Q: The target is a MarR family winged helix-turn-helix transcriptional regulator from Microbacterium.

Target sequence: MTSDTSSDHDLLFLSENPSWLLTRARHRAHQLVTEHLDAVGARRHHLRVLSVLVEHGPLPQVTIGQLAELDRADLSVAIDELEAEAIVARQPDPADGRRKIVRITDDGRTRVTQIGAALRAAQDELLAPLNLDERESFVAALRKLQP

Starting minibinder: SIYKLSPGSIKNFNDAFDVAKALEEMMANGEELSEDQKELYRYALRLVARAIYGEVDFFGIDD

Folding the sequences together gives this model.
């Protein structure tokens, strides 16, 4: 055994502190989710728009901005980018031809599940060191820590 | 082979994802979904989108 007890002691001491362990686990979770979602090109403003459209169906662009909490400029860019990829489509509002209705396409719905697969993969990688019983106990313990 | 689920059997993200994916595979194989299956797909997809949005917004992933 080496005489360098401060370095080994510090690591062993930290590994026994629940708050430090939670901080490390949270950092690992953030890293994995970010990495997997970035790999499939998931972007926050796109997902805000898609979540609104999946929840509510076709909507005027202004209404999407309100529900997604995006300002006009960010919303316009996000919808233009999603339309360029055929994830959403614009059409004239039959009730008011001066505005456009935005809808999610079939490719857009598949895009949501593609991103869902990336999220599931990130969670599986995070929890890979745990067996199924341990995963269940871990989640249950974390739920007890919620305010 | 396709597991038939109702909205009440979806308890978490994995359930919602599995249901949505199974119904997408049926459509990709040329199968016509019933009206109940279309409604189940929309519901499952909403839950998947909520889960993804919660993770992305919470972690602050940049555009």
């Amino acid at each position: 055994m080496t005489s360098d007890t401060s370095s080994d002691h510090d690591l062993l001491f930290l590994s026994e502190n629940p708050s430090w362990l939670l901080t490390r686990a949270r950092h690992r979770a953030h890293q994995l989710v970010t990495e997997h979602l970035d790999a499939v090109g998931a972007r926050r403003h796109h997902l805000r728009v898609l979540s609104v459209l999946v929840e509510h169906g076709p909507l005027p662009q202004v209404t999407i901005g309100q529900l997604a909490e995006l300002d006009r400029a960010d919303l316009s860019v996000a919808i233009d980018e999603l339309e360029a990829e055929a994830i959403v489509a614009r059409q004239p509002d039959p009730a008011d031809g001066r505005r456009k209705i935005v809808r999610i396409t079939d490719d857009g719905r598949t895009r949501v599940t593609q991103i869902g697969a990336a999220l599931r993969a990130a969670q599986d990688e995070l929890l890979a060191p745990l067996n199924l019983d341990e995963r269940e106990s871990f989640v249950a313990a974390l739920r007890k820590l919620q305010p | 082979s396709i597991y038939k689920l109702s909205p009440g059997s979806i308890k978490n993200f994995n359930d919602a994802f599995d249901v949505a994916k199974a119904l997408e595979e049926m459509m990709a194989n040329g199968e016509e979904l019933s009206e109940d299956q279309k409604e189940l797909y929309r519901y499952a997809l909403r839950l998947v989108a909520r889960a993804i949005y919660g993770e992305v917004d919470f972690f602050g992933i940049d555009d």

A: Every structure and binding outcome here is computed, with nothing measured.

Q: What does E24M + Y41F, one mutation in each binder helix, do?

A: The modelled interface deteriorates sharply. Binder E24 hydrogen-bonds to target T113, whereas methionine only rests against R109, T110 and T113. At binder position 41, either ring lies against target R109. The lost hydrogen bond is a plausible cause, but the missing tyrosine hydroxyl could matter too. The starting design remains the reference.

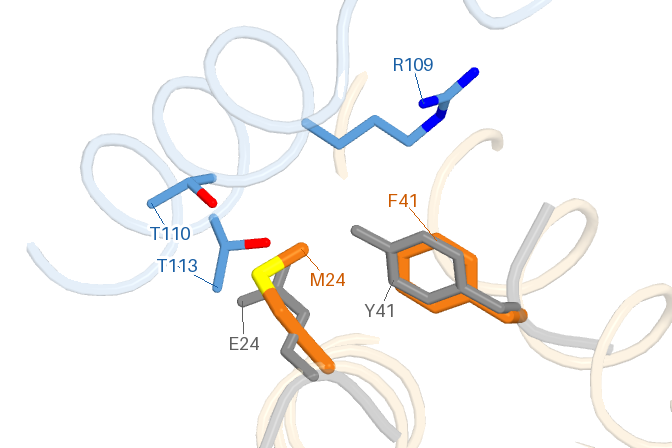
E24M + Y41F beside target R109, T110 and T113, with old side chains in gray, new ones in orange and target residues in blue. The close-ups each come from a single predicted structure, whose polar contacts are dashed; the text goes by what most predictions agree on, which may be fewer bonds.

Q: And L45Y + E55K, both in the binder's second helix?

A: This is expected to be a far weaker binder. In the reference, L45 nestles among target V54, R109 and V112, and binder E55 touches target L119. The variant has no reliable placement, so its contacts are unknown. Tyrosine may be too bulky, or lysine may suit this arginine-rich surface poorly.

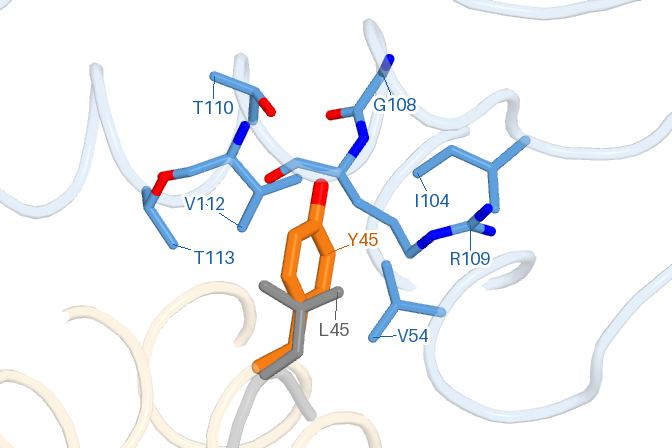
L45Y, with the variant overlaid on the reference pose, near target V54, R109 and V112.

Q: How does R50H + I61L compare?

A: It comes out about level in the prediction, so the reference stays. Binder R50 forms a salt bridge with target E55, while histidine finds no lasting partner. In the binder's tail, I61 lies against target T34 and L37, while L61 makes a backbone hydrogen bond to R44. The salt bridge seems dispensable, unless the tail compensates.

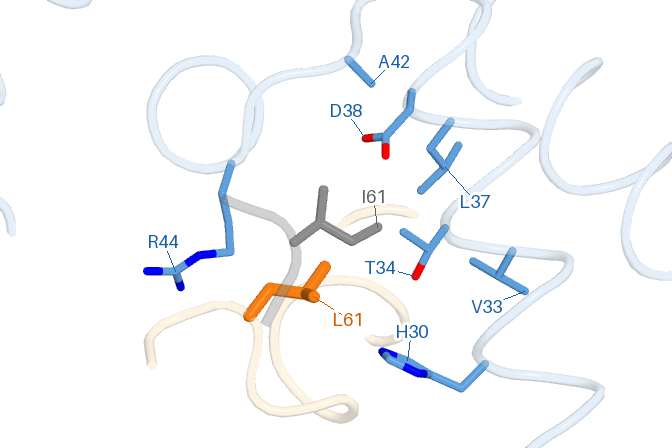
I61L near target T34, L37 and R44.

Q: What about V56A, in the second helix?

A: The modelled interface improves. Valine presses against target R44 and L47, whereas alanine only grazes them and L37. Elsewhere, binder F17 gains contact with target T113, I52 with L119 and Y53 with L47, although I52 leaves G116 and D63 loosens its hold. A smaller side chain may let the neighbouring large ones settle better. This variant becomes the reference.

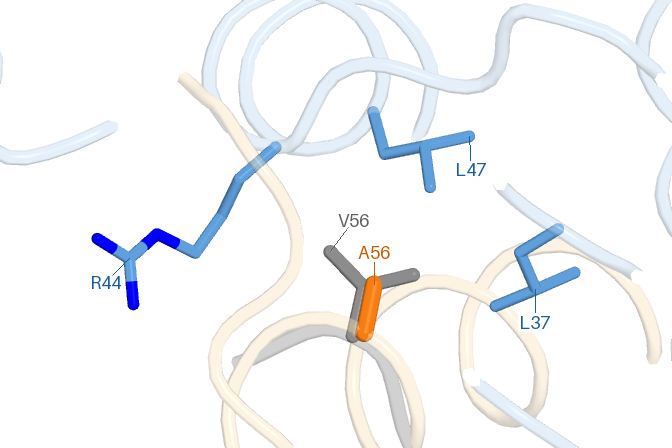
V56A beside target L37, R44 and L47.

Q: What happens on adding A49L + D62P?

A: The variant comes out ahead in the prediction. Binder A49 touches target S51 and V54; leucine reaches L50, V54 and V112, a nonpolar patch suited to it. In the tail, D62 sits near target D38, a like charge. Proline removes that pairing, leans on target R43 and keeps the backbone hydrogen bond with R44. Binder N14 also gains a hydrogen bond to target R120, while R50 loses its salt bridge. Either mutation could be responsible, and both join V56A in the reference.

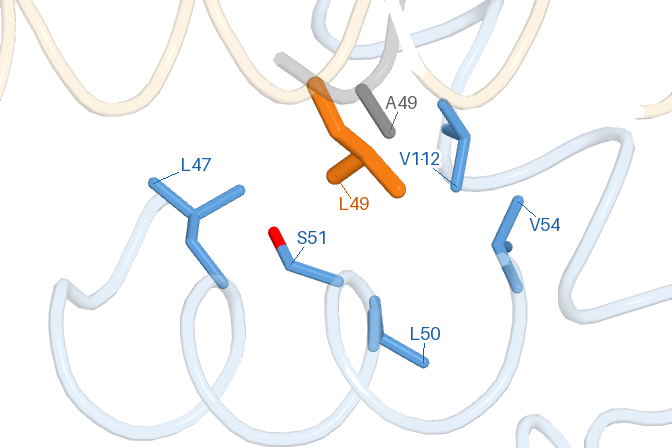
A49L among target L50, S51, V54 and V112.

Q: How does F13K + E55Y fare?

A: The pair is expected to hurt. Binder F13, in the first helix, covers target G116, L119 and R120, but lysine makes no stable contact. Tyrosine at binder position 55 keeps target L119 and adds V33. Trading an aromatic ring for a positive charge near R120 is the likelier problem, though the effects cannot be separated.

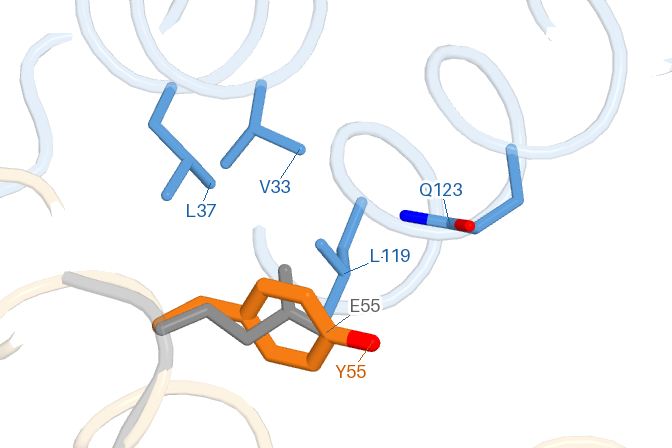
E55Y near target V33, L37, L119 and Q123.

Q: What does R46K do in the second helix?

A: The predicted binding is essentially unchanged. Binder R46 lies against target E55 and forms a salt bridge with it. Lysine keeps the positive charge and the bridge, which fits the result. The reference retains arginine.

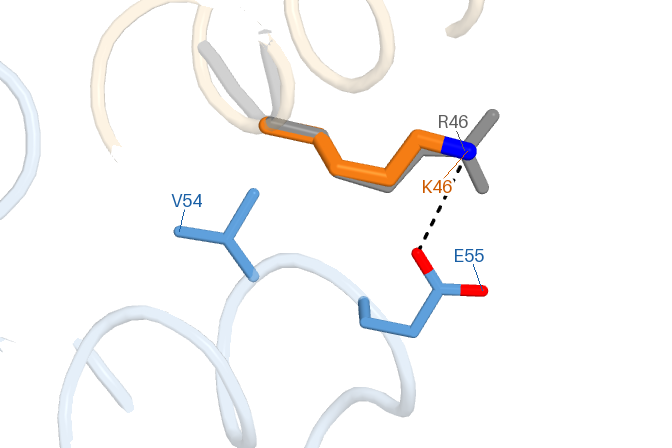
R46K beside target V54 and E55.

Q: And R46A at the same position?

A: This also finishes about level in the prediction. Alanine cannot bridge to target E55 and only brushes V54, while binder F13 picks up target Q123. The bridge apparently adds little, perhaps because water competes well for these charges.

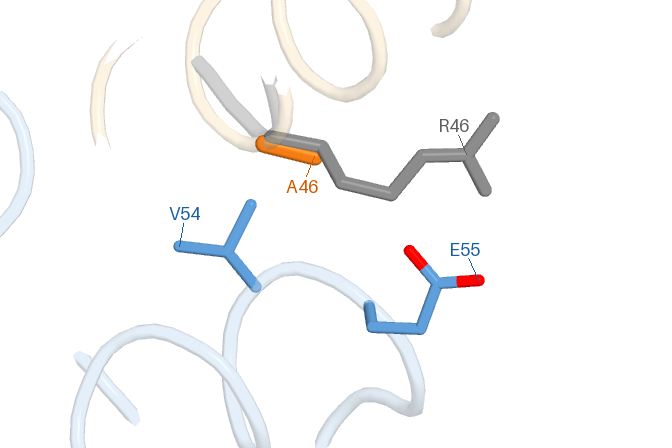
R46A beside target V54 and E55.

Q: What comes of D18N, in the first helix?

A: The modelled interface holds steady. Binder D18 forms a salt bridge with target R120, and asparagine, similar in shape but neutral, hydrogen-bonds to it instead. A polar partner seems sufficient here. The reference keeps D18.

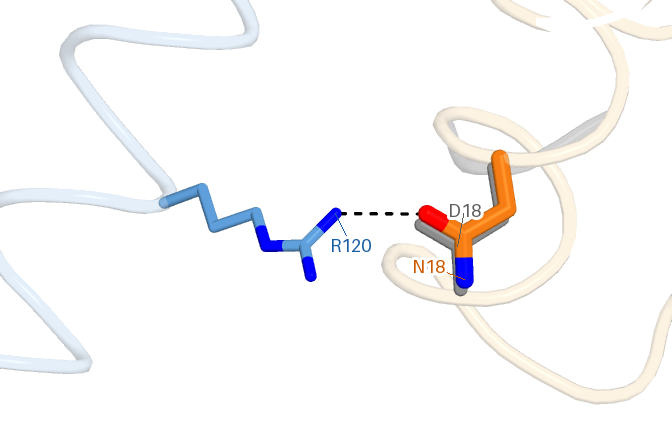
D18N beside target R120.

Q: How about F58I, near the end of the second helix?

A: It is expected to make little difference. Phenylalanine and isoleucine both merely skim target R26, and binder A56 gains contact with target R44. With so little interaction at position 58, the ring probably has little to lose.

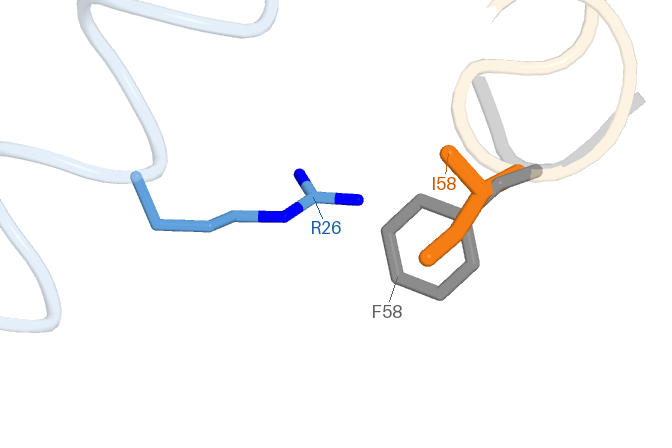
F58I beside target R26.

Q: What follows from R42E, a charge reversal in that helix?

A: The variant is expected to bind about as well as the reference. Binder R42 hardly reaches target V54, whereas glutamate lies along R109 and forms a salt bridge with it. The charges match, but the cost of shedding water may cancel the benefit. It is not carried forward.

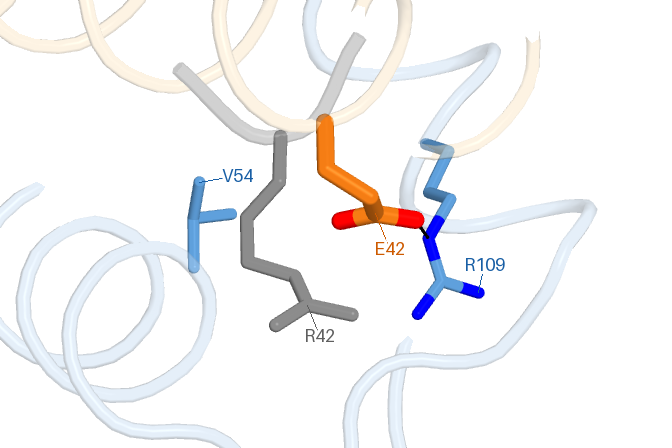
R42E near target V54 and R109.

Q: What does I52F do, midway along the second helix?

A: It falls far behind in the prediction. Binder I52 fits against target L47, I115 and G116. Phenylalanine keeps L47 and I115 and reaches L37 and L119, but binder Y53 loses contact with target R44 and L47, and N14 loses its hydrogen bond to R120. The ring is probably too large, shifting its neighbours despite making nonpolar contacts of its own.

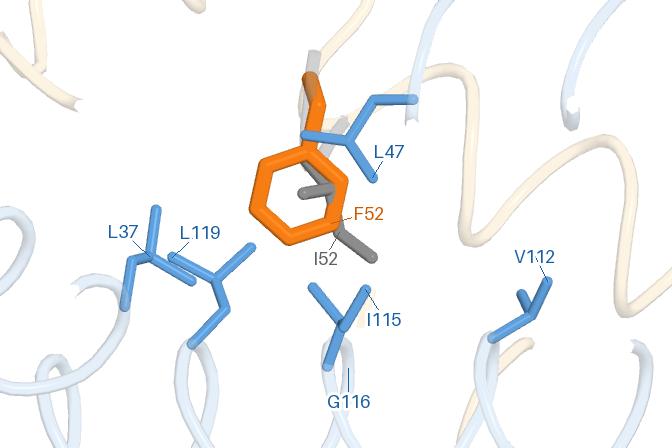
I52F among target L37, L47, I115, G116 and L119.

Q: Back at position 58, how does F58E do?

A: The modelled interface is neither better nor worse to any clear degree. Glutamate turns the ring's glancing contact with target R26 into a salt bridge, and binder F59 also meets R26. As at position 42, an added charge pair brings no evident gain, so the reference stands.

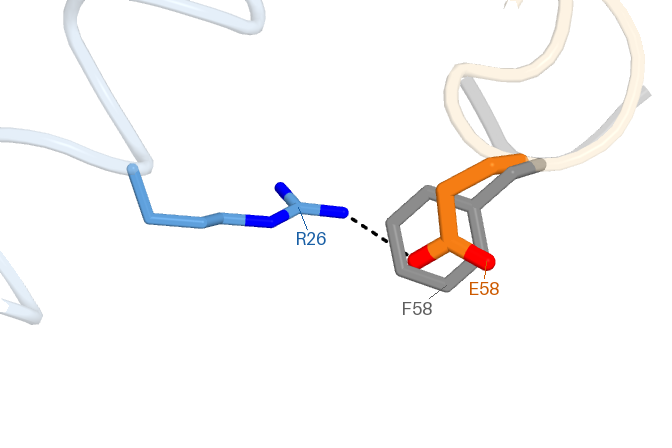
F58E beside target R26.

Q: What about L49A + A56L?

A: A weaker binder is expected. Alanine at binder position 49 keeps target V54 but gives up L50 and V112. Leucine at 56 presses against target R44 and L47, which alanine only grazes, and makes a backbone hydrogen bond to R44. Binder N14, K21 and V48 lose contacts, though L45, R50 and Y53 gain some. Emptying one site and crowding the other could both contribute.

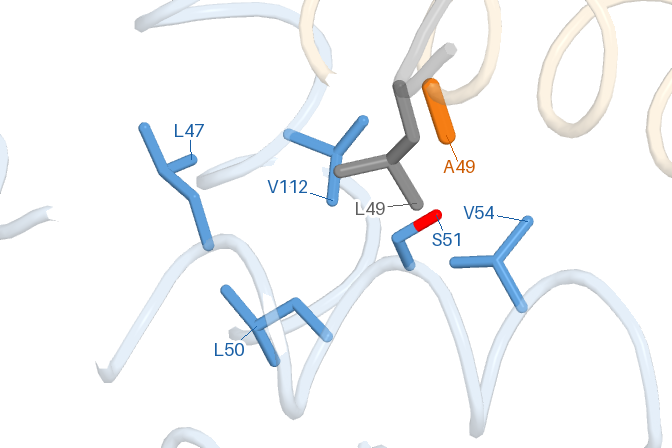
L49A among target L50, S51, V54 and V112.

Q: And A20T + Y53D, one in each helix?

A: The modelled interface deteriorates. Binder position 20 has only faint contact with target T113 either way. Y53, however, lies against target R44, L47 and R48 and hydrogen-bonds to R48, while aspartate scarcely reaches L47, R48 and S51. A negative charge seems a poor substitute for the ring even beside arginines, although A20T may share the blame.

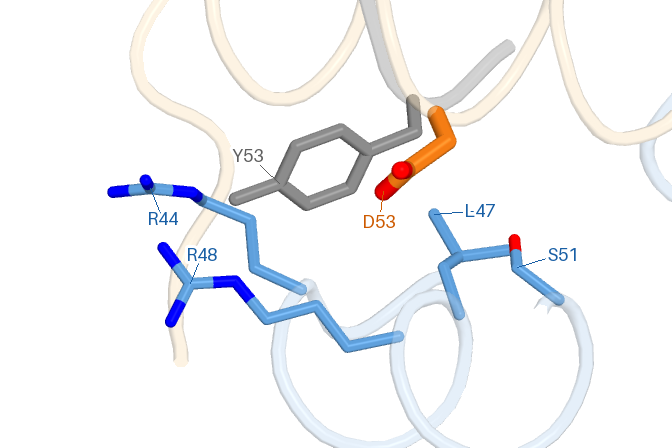
Y53D near target R44, L47, R48 and S51.

Q: How does D18E + R46Q turn out?

A: Together they are expected neither to help nor to hurt. Glutamate at binder position 18 preserves the salt bridge to target R120. Glutamine at 46 gives up the bridge to target E55 but touches it and V54. Both positions again appear tolerant, and the reference is unchanged.

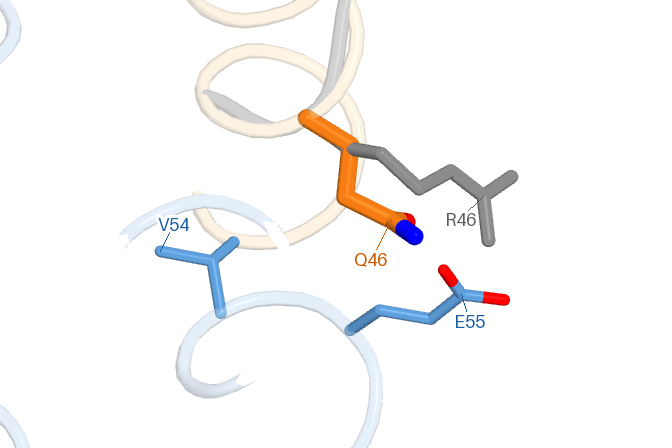
R46Q beside target V54 and E55.

Q: What is the effect of F59T, at the end of the second helix?

A: It comes out behind in the prediction. Binder F59 rests against target H30 and V33, with a backbone hydrogen bond to H30. Threonine loses these and only brushes R44. Binder Y53 also parts from target R44 and L47, and N14's hydrogen bond to R120 goes, suggesting that the ring helps position the whole binder.

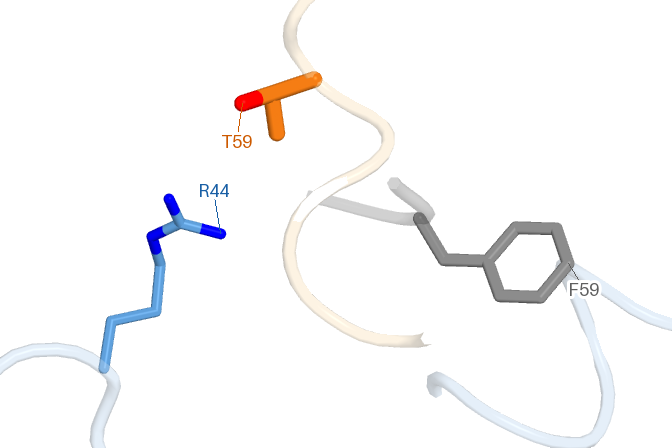
F59T near target R44, with the reference binder overlaid on the variant's pose.

Q: What does N14E + A56L give?

A: It is expected to hurt badly. Binder N14 hydrogen-bonds to target R120, and glutamate makes a salt bridge there instead. L56 again pushes against target R44 and L47, while binder Y53 loses both and F59 loses its hydrogen bond to H30. Crowding at 56 would agree with the other variants there, but neither mutation appears alone, so N14E may contribute.

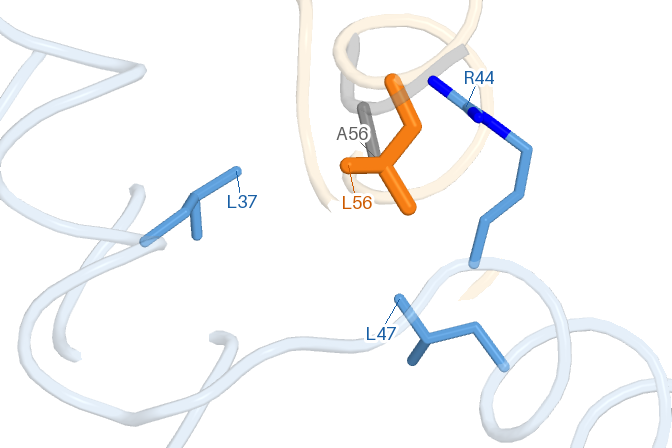
A56L beside target L37, R44 and L47.

Q: And F59S?

A: This is expected to be a weaker binder. Serine abandons the ring's contacts with target H30 and V33, touching T34 and making a backbone hydrogen bond to R44. Binder I61 gains contacts, but D57 loses its salt bridge to target R44 and N14 its hydrogen bond to R120. Like threonine, serine seems too small and polar to replace the ring.

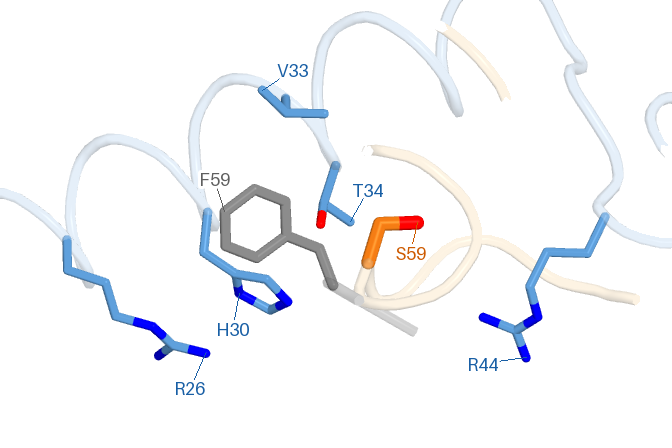
F59S near target H30, V33, T34 and R44.

Q: Which design is best overall?

A: The reference carrying A49L + V56A + D62P, which comes out far ahead of the start in the prediction and has a confidently modelled interface.

Final sequence: SIYKLSPGSIKNFNDAFDVAKALEEMMANGEELSEDQKELYRYALRLVLRAIYGEADFFGIPD

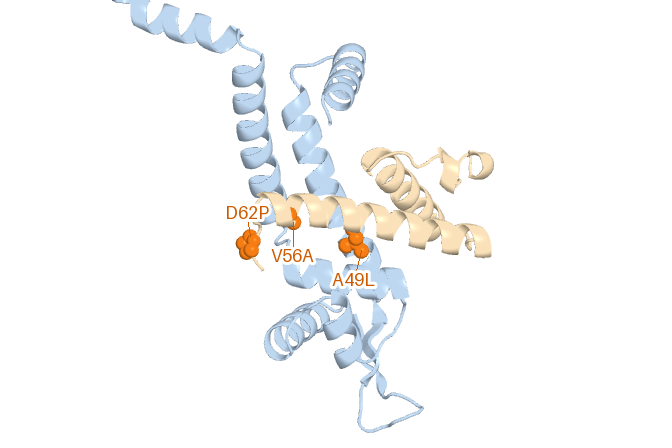
The final complex, with the target in pale blue, the binder in pale orange and side chains that differ from the start as orange spheres.

Q: What does this target want from a binder?

A: The predictions favor nonpolar side chains sized to their sites. Single mutations support isoleucine over phenylalanine at binder position 52, against target L47, I115 and G116; alanine over valine at 56, beside R44 and L47; and phenylalanine over small polar residues at 59, against H30 and V33.

Paired mutations give less certain support to binder F13 over target G116, L119 and R120, L45 beside R109 and V112, L49 in the L50, V54 and V112 patch, and Y53 along R44, L47 and R48. The same caution applies to E24's hydrogen bond with target T113 and to proline at 62, which avoids a like charge near target D38. Binder F17 also lies across the target helix from T113 to R120, but is never varied.

Binder positions 18, 42, 46 and 58 tolerate the substitutions tried, and adding salt bridges at 42 or 58 brings no predicted gain. The predictions argue mainly against extra bulk at 52 and 56, and against exchanging the rings at 13, 53 and 59 for polar or charged side chains.